Scientist: The target is a ribonuclease P protein component from Lentisphaerota: MGRDPVQFGKATLKKEEKLCLHSEFDYVRCSGREFPGRLMLMVVAESPNPSGGIPRFGVICSRRFSGKAVIRNRARRLIKESFRLIKNNIRPCNVLFITRKALLGKKLLDVQKEMMYLLAKANFWIKND

The starting nanobody is: QVQLQESGGGLVQAGGSLRLSCAASRSISGFFEMNWYRQPPGMQRELVATIWARGTTEYADSVKGRFTISRDRARNTVYLQMNSLKPEDTGVYYCNAADYDVIGDYEDEYWGQGTQVTVSS

Folding the sequences together gives this model.
């Protein structure tokens, strides 16, 4: 697992890069492979787009993670920012990240490292050659 | 609305086994996760085991190797097999299920009423 992201530089996160329909979440839940990490559970499925598509993500941050909305929103932002910074090295997929308690108090680098590790373990990480 | 009903608790001697069941009023295939929690006497409720939508299981360190979570989709039931029971496993055991609605940032979480497990030395 790499210590720093290969893709450095801020990339705009586009609307089509987010999962936003119930059916899209159902697709990942029903078709994806589960990869538990310490900070998050990643569930990743192949893109349903026949022309390959782009990497698309969603975040599930439940009240079980925290009852405080501000804390949940921070966790969502960390996942979103981590994905945004590394998305150019991700193969087309539909991926969900479910936050876990250990994510509380963690920083962007911590989240990004685990996200890259999980994506590599799932064979969705693209190395720069 | 989903109703969860636990059963299978009781009194057992240390070293014994129990199997808890959690029957759901509708298909359990619609949940991202199903969990067993326990509340020991005078303590806060703690997570014991999780089964995720695709079958991945996770356990608290204190029960690893002794407890097994499983499910039967045809019967809409989740189980907790508890082996090599210890007095510290005593508590009320709760079934929990979660489904997530990402639109609107809401979740549906359901709890059973609990079943008492008492392990005597």
């Amino acid at each position: 697992m790499g210590r720093d992201p290969v893709q450095f530089g801020k990339a705009t996160l586009k609307k089509e890069e987010k999962l936003c329909l119930h059916s899209e979440f159902d697709y990942v839940r029903c078709s994806g492979r589960e990869f538990p990490g310490r900070l998050m559970l990643m569930v990743v499925a192949e893109s349903p787009n026949p022309s390959g598509g782009i990497p698309r993500f969603g975040v599930i941050c439940s009240r079980r993670f925290s009852g405080k909305a501000v804390i949940r929103n921070r966790a969502r932002r960390l996942i979103k920012e981590s994905f945004r910074l590394i998305k150019n090295n991700i193969r087309p997929c539909n991926v969900l990240f479910i936050t876990r308690k250990a994510l509380l108090g963690k920083k962007l680098l911590d989240v990004q490292k685990e996200m890259m590790y999980l994506l590599a373990k799932a064979n969705f990480w693209i190395k720069n050659d | 609305q989903v109703q969860l009903q636990e059963s299978g608790g009781g009194l057992v001697q240390a070293g014994g086994s129990l199997r808890l069941s959690c029957a759901a009023s509708r298909s359990i295939s619609g949940f991202f996760e199903m969990n067993w929690y326990r509340q020991p006497p005078g303590m806060q409720r703690e997570l014991v085991a999780t089964i995720w939508a695709r079958g991945t299981t996770e356990y608290a360190d204190s029960v690893k190797g002794r407890f097994t979570i499983s499910r039967d989709r045809a019967r809409n039931t989740v189980y907790l097999q508890m082996n090599s029971l210890k007095p510290e496993d005593t508590g009320v055991y709760y079934c929990n299920a979660a489904d997530y609605d990402v639109i609107g940032d809401y979740e549906d979480e359901y709890w059973g009423q609990g079943t008492q497990v008492t392990v005597s030395s």

Where does it sit?

Colleague: Numbering each chain sequentially, its CDR2 lies along target E34, CDR1 meets target R29, and CDR3 reaches from the helix around target F25 to the loop carrying S62, R63 and R64. All structures and outcomes here are computed, with binding judged by a model rather than measured.

Scientist: What does the mutant with A53R in CDR2 and G104E in CDR3 do?

Colleague: It is expected to enhance affinity and becomes the current lead. Like the alanine, R53 lies against target R29, and it hydrogen-bonds to that backbone despite their like charges. E104 touches target H22, where glycine had no steady contact, and binder D99 gains a salt bridge to R29. Either substitution could be responsible.

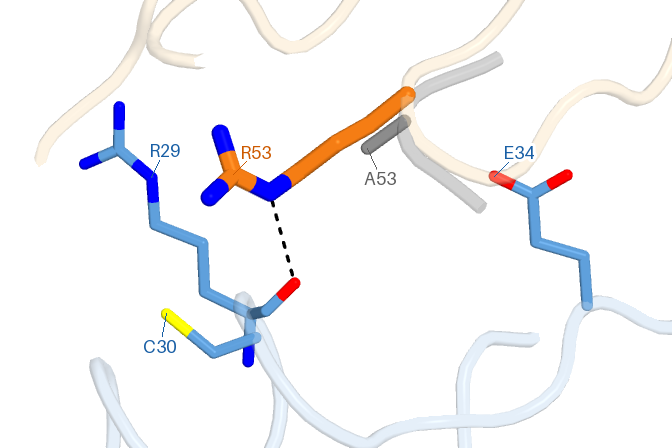
A53R beside target R29, C30 and E34, with the old side chain gray, the new one orange and target residues blue. The close-ups each come from a single predicted structure, whose polar contacts are dashed; a bond that most other predictions lack is treated as absent in the text.

Scientist: And D99G with E104G, both in CDR3?

Colleague: Predicted binding is far weaker, and no reliable pose emerges. The side chains that paired with target R29 and touched H22 are gone, and the glycines may also loosen the loop.

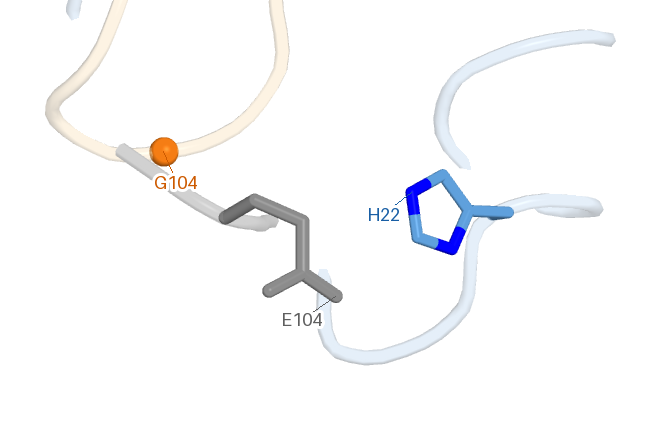
E104G near target H22, with the mutant overlaid on the lead's pose.

Scientist: What about A98W, I103A and D105Q in CDR3?

Colleague: This mutant is superior by the score and takes over as lead. W98 rests against target R64, which alanine did not steadily reach, and an aromatic face suits arginine's flat, charged end. A103 keeps only target H22 from the isoleucine's broader patch, while position 105 has no steady contact either way. Binder F32 shifts onto target L41 and V43. No substitution can be credited alone.

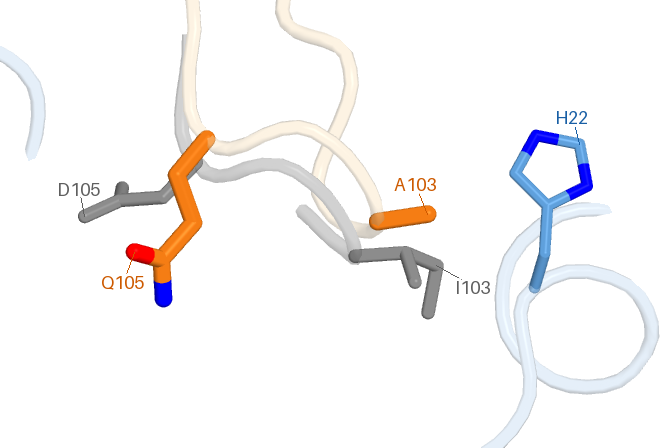
I103A and D105Q with target H22, the old binder overlaid on the new pose.

Scientist: Suppose W52F in CDR2 is combined with W98A.

Colleague: That is expected to reduce affinity sharply. The pose shifts, and F52 keeps target L41 and meets R64 but loses the tryptophan's contacts with E34 and P36. A98 no longer reaches R64. The smaller side chains probably cover this surface less well.

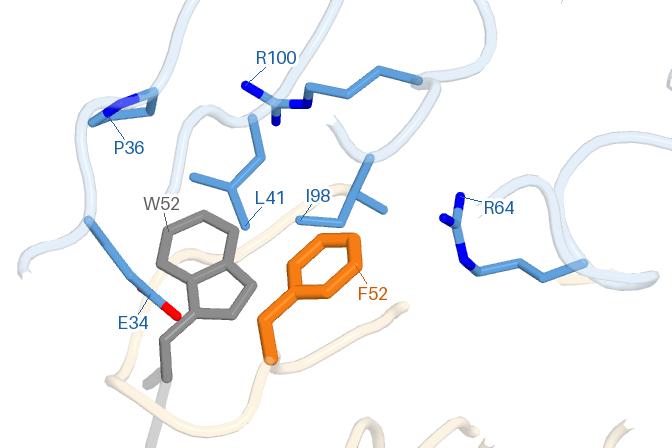
W52F among target E34, P36, L41, R64, I98 and R100.

Scientist: How does E58Y in CDR2 fare with D99S?

Colleague: Predicted binding is about the same, so the lead stays. Y58 trades a salt bridge to target R100 for packing against P36, G37, R38 and R100, while S99 gives up the bridge to R29. Either those bridges are dispensable or the new packing offsets their loss.

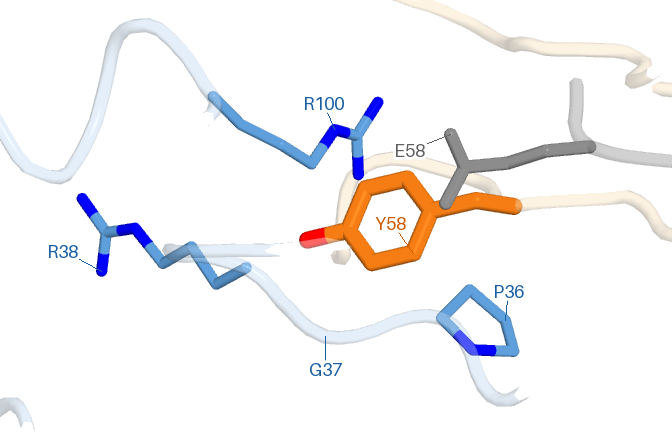
E58Y with target P36, G37, R38 and R100.

Scientist: What happens with Y106R alone, in CDR3?

Colleague: Predicted binding is stronger, and this becomes the current lead. Neither tyrosine nor arginine steadily touches the target. Neighboring binder E107 gains packing against target S62, so the loop may settle differently, but the contacts offer no clear explanation.

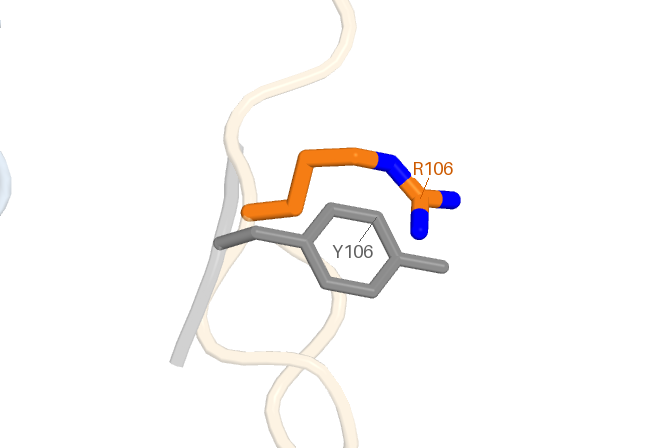
Y106R, with no target residue close enough to be drawn.

Scientist: And T56Q in CDR2 with D99Q?

Colleague: That mutant is far inferior by the score. T56 hydrogen-bonded to target E34 through both backbone and side chain, and lay against P36. The nanobody now adopts a different pose, with Q56 bonding to target Y117 and Q99 lacking the bridge to R29. Since the D99S mutant held level, I suspect position 56, though this pair cannot prove it.

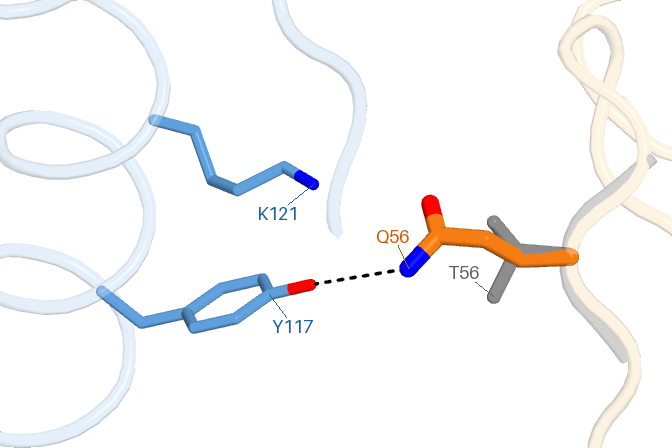
T56Q near target Y117 and K121, with the old binder overlaid on the new pose.

Scientist: What does G30K in CDR1 do?

Colleague: It is expected to leave affinity essentially unchanged, and is not kept. The glycine only grazed target R29, and the lysine finds no steady partner, suggesting a peripheral position.

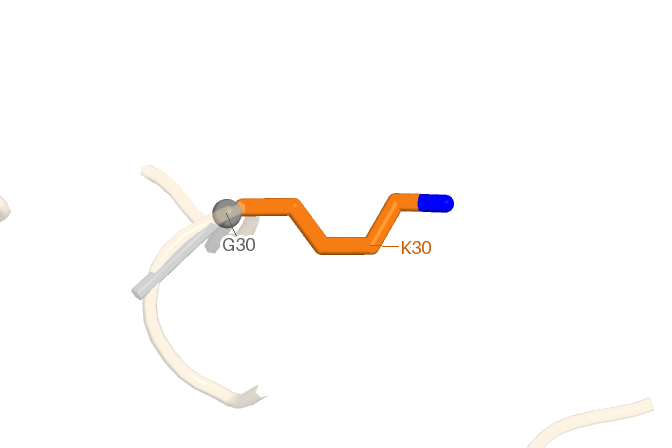
G30K, with no target residue near enough to show.

Scientist: How about R53N with W98I?

Colleague: Predicted binding is much weaker, with no dependable pose. In the lead, R53 lies against target C30 and bonds to E34 through its backbone, while W98 covers R64. Shrinking both may remove support on opposite sides of the site.

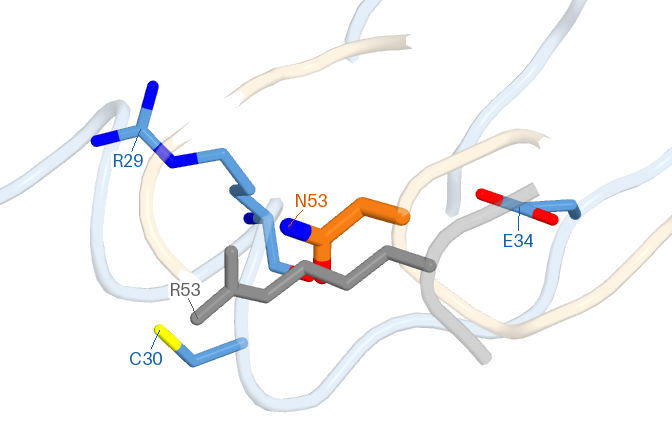
R53N with target R29, C30 and E34.

Scientist: And R53N with W98Y and, also in CDR3, Y100A?

Colleague: This is expected to reduce affinity greatly. N53 keeps the backbone bond to target E34 and bonds to R29's backbone. Y98 still covers target R64 and adds a hydrogen bond to S62. However, A100 only brushes R29 and I60, where the tyrosine rested on I60 and S62. That lost packing is a plausible cause, though not an isolated one.

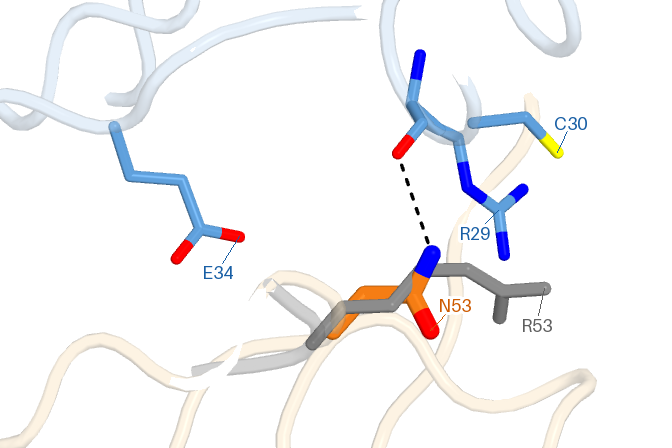
R53N in this mutant, beside target R29, C30 and E34.

Scientist: What of Y100N with E107Q in CDR3?

Colleague: It is far inferior by the score, and its placement is uncertain. Asparagine lacks the ring that covered target I60 and S62. E107 hydrogen-bonded to S62 and the backbone of R63 and R64, and glutamine, though similar in shape, lacks the negative charge that suits this basic loop.

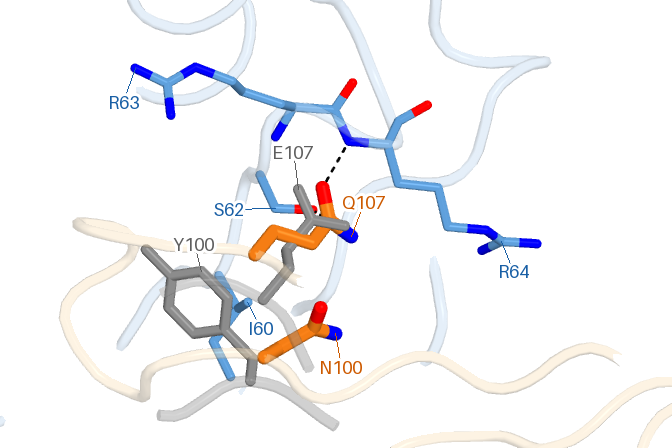
E107Q and Y100N with target I60, S62, R63 and R64.

Scientist: Suppose we take W98V and A103V.

Colleague: Predicted binding is far weaker. V98 still touches target R64, and V103 adds L21 to the alanine's contact with H22. Meanwhile binder W52 loses target P36, and R53 loses C30. Valine may be a poor replacement for a broad ring, or the bulkier 103 may nudge the binder.

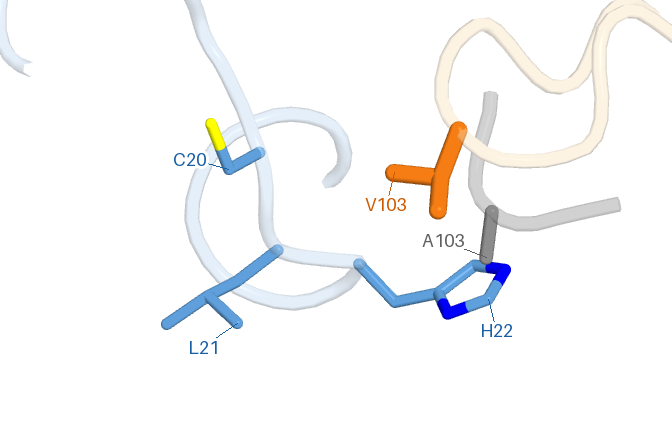
A103V by target C20, L21 and H22, with the old binder overlaid on the new pose.

Scientist: What about F32D in CDR1, with R54Y and E58D in CDR2?

Colleague: Together they are expected to reduce affinity substantially. D32 pairs with target R29 but abandons the hydrophobic patch of L41, V43 and I98, and binder D99 loses its own bridge to R29. Y54 lies against target C30 and E34 without the arginine's hydrogen bonds to the backbone of C30 and S31. D58 retains the bridge to target R100, so the other substitutions seem likelier causes.

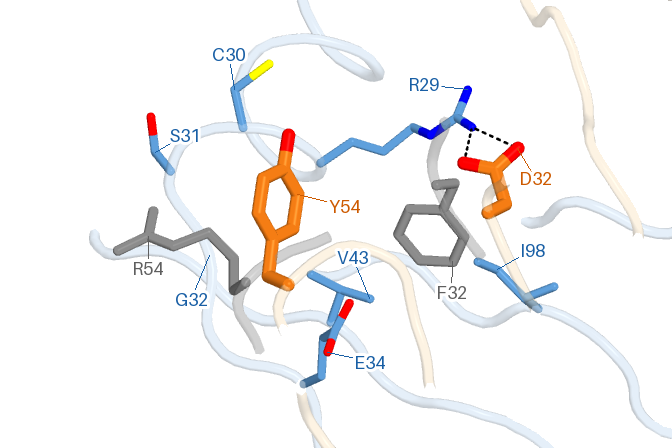
R54Y and F32D with target R29, C30, S31, G32, E34, V43 and I98.

Scientist: And W52H and W98E, with V102R in CDR3?

Colleague: The mutant is far inferior by the score, and no trustworthy pose results. Polar or charged groups replace the side chains that lay against target P36 and L41, R64, and F25. Lost nonpolar packing is a reasonable guess, but the effects cannot be separated.

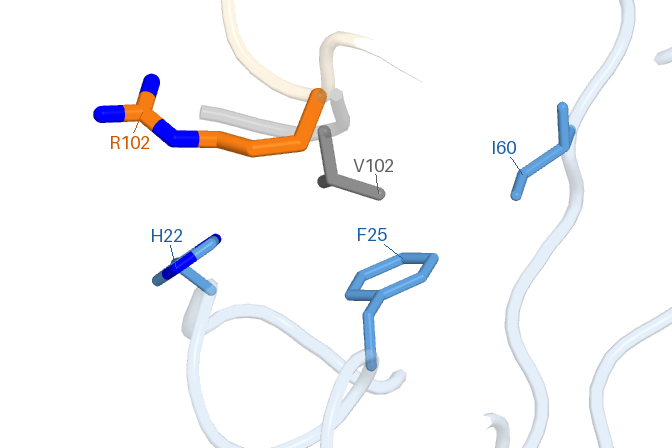
V102R near target H22, F25 and I60, with the mutant overlaid on the lead's pose.

Scientist: What does T56R do on its own?

Colleague: Predicted binding is weaker. R56 still lies against target E34 and P36, but it bonds only to E34's backbone and brings a positive charge near target K121. Binder R53 also loses its backbone bond to E34. Threonine's short, hydroxyl-bearing side chain seems to fit this strand better.

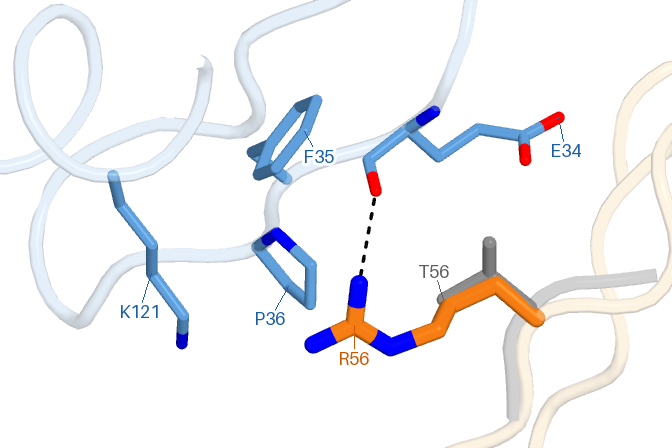
T56R with target E34, F35, P36 and K121.

Scientist: And E107M alone?

Colleague: It is expected to reduce affinity severely, leaving no convincing pose. Methionine has similar reach but cannot reproduce the carboxylate's hydrogen bonds to target S62 and the R63 and R64 backbone. As a lone substitution, it points directly to the importance of position 107.

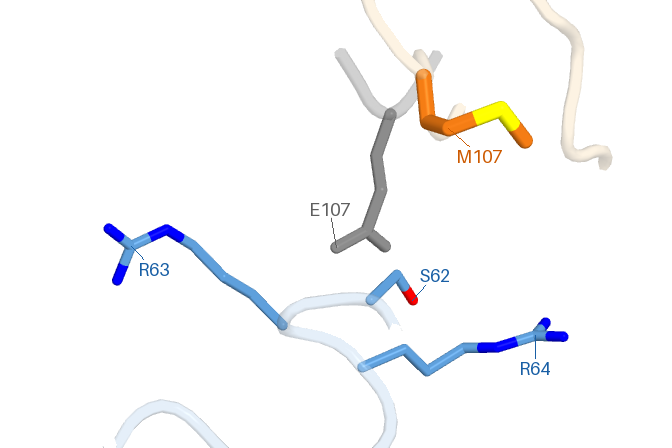
E107M by target S62, R63 and R64, with the mutant overlaid on the lead's pose.

Scientist: Which design comes out best overall?

Colleague: The one carrying A53R, A98W, I103A, G104E, D105Q and Y106R. Its modelled interface is confident, and its predicted binding is far stronger than the starting nanobody's: QVQLQESGGGLVQAGGSLRLSCAASRSISGFFEMNWYRQPPGMQRELVATIWRRGTTEYADSVKGRFTISRDRARNTVYLQMNSLKPEDTGVYYCNAWDYDVAEQREDEYWGQGTQVTVSS

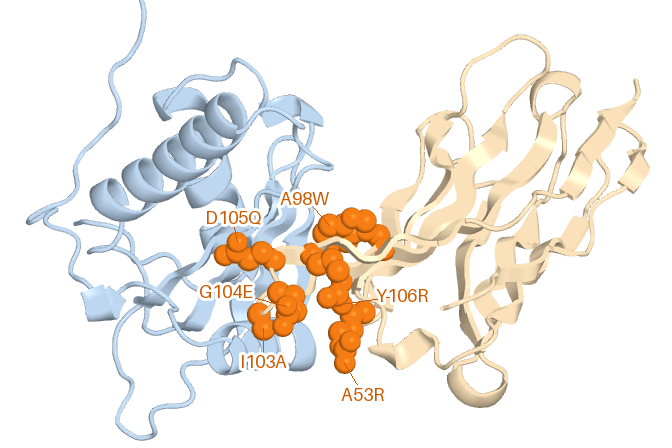
The whole final complex, with the target pale blue, the binder pale orange and side chains that differ from the start as orange spheres.

Scientist: So what does this target want from a binder?

Colleague: The predictions favor glutamate at binder 107, bonding to the target's S62 to R64 loop, and threonine at 56 against target E34. Single substitutions support both, as they do arginine over tyrosine at 106, whose benefit remains unexplained.

Combined substitutions suggest, less certainly, keeping large aromatics: binder F32 on the target's L41, V43 and I98 patch, W52 on P36 and L41, W98 on R64, and Y100 on I60 and S62. They also favor binder R53 and R54 along target C30 to E34, with small nonpolar V102 and A103 against F25 and H22. Position 30 tolerates lysine, and 58 and 99 can change together.

The predictions argue against shrinking the aromatics or making them polar, lengthening 56, and putting a nonpolar residue at 107. Although the site is rich in arginine, a new salt bridge is not expected to make up reliably for lost packing and hydrogen bonds.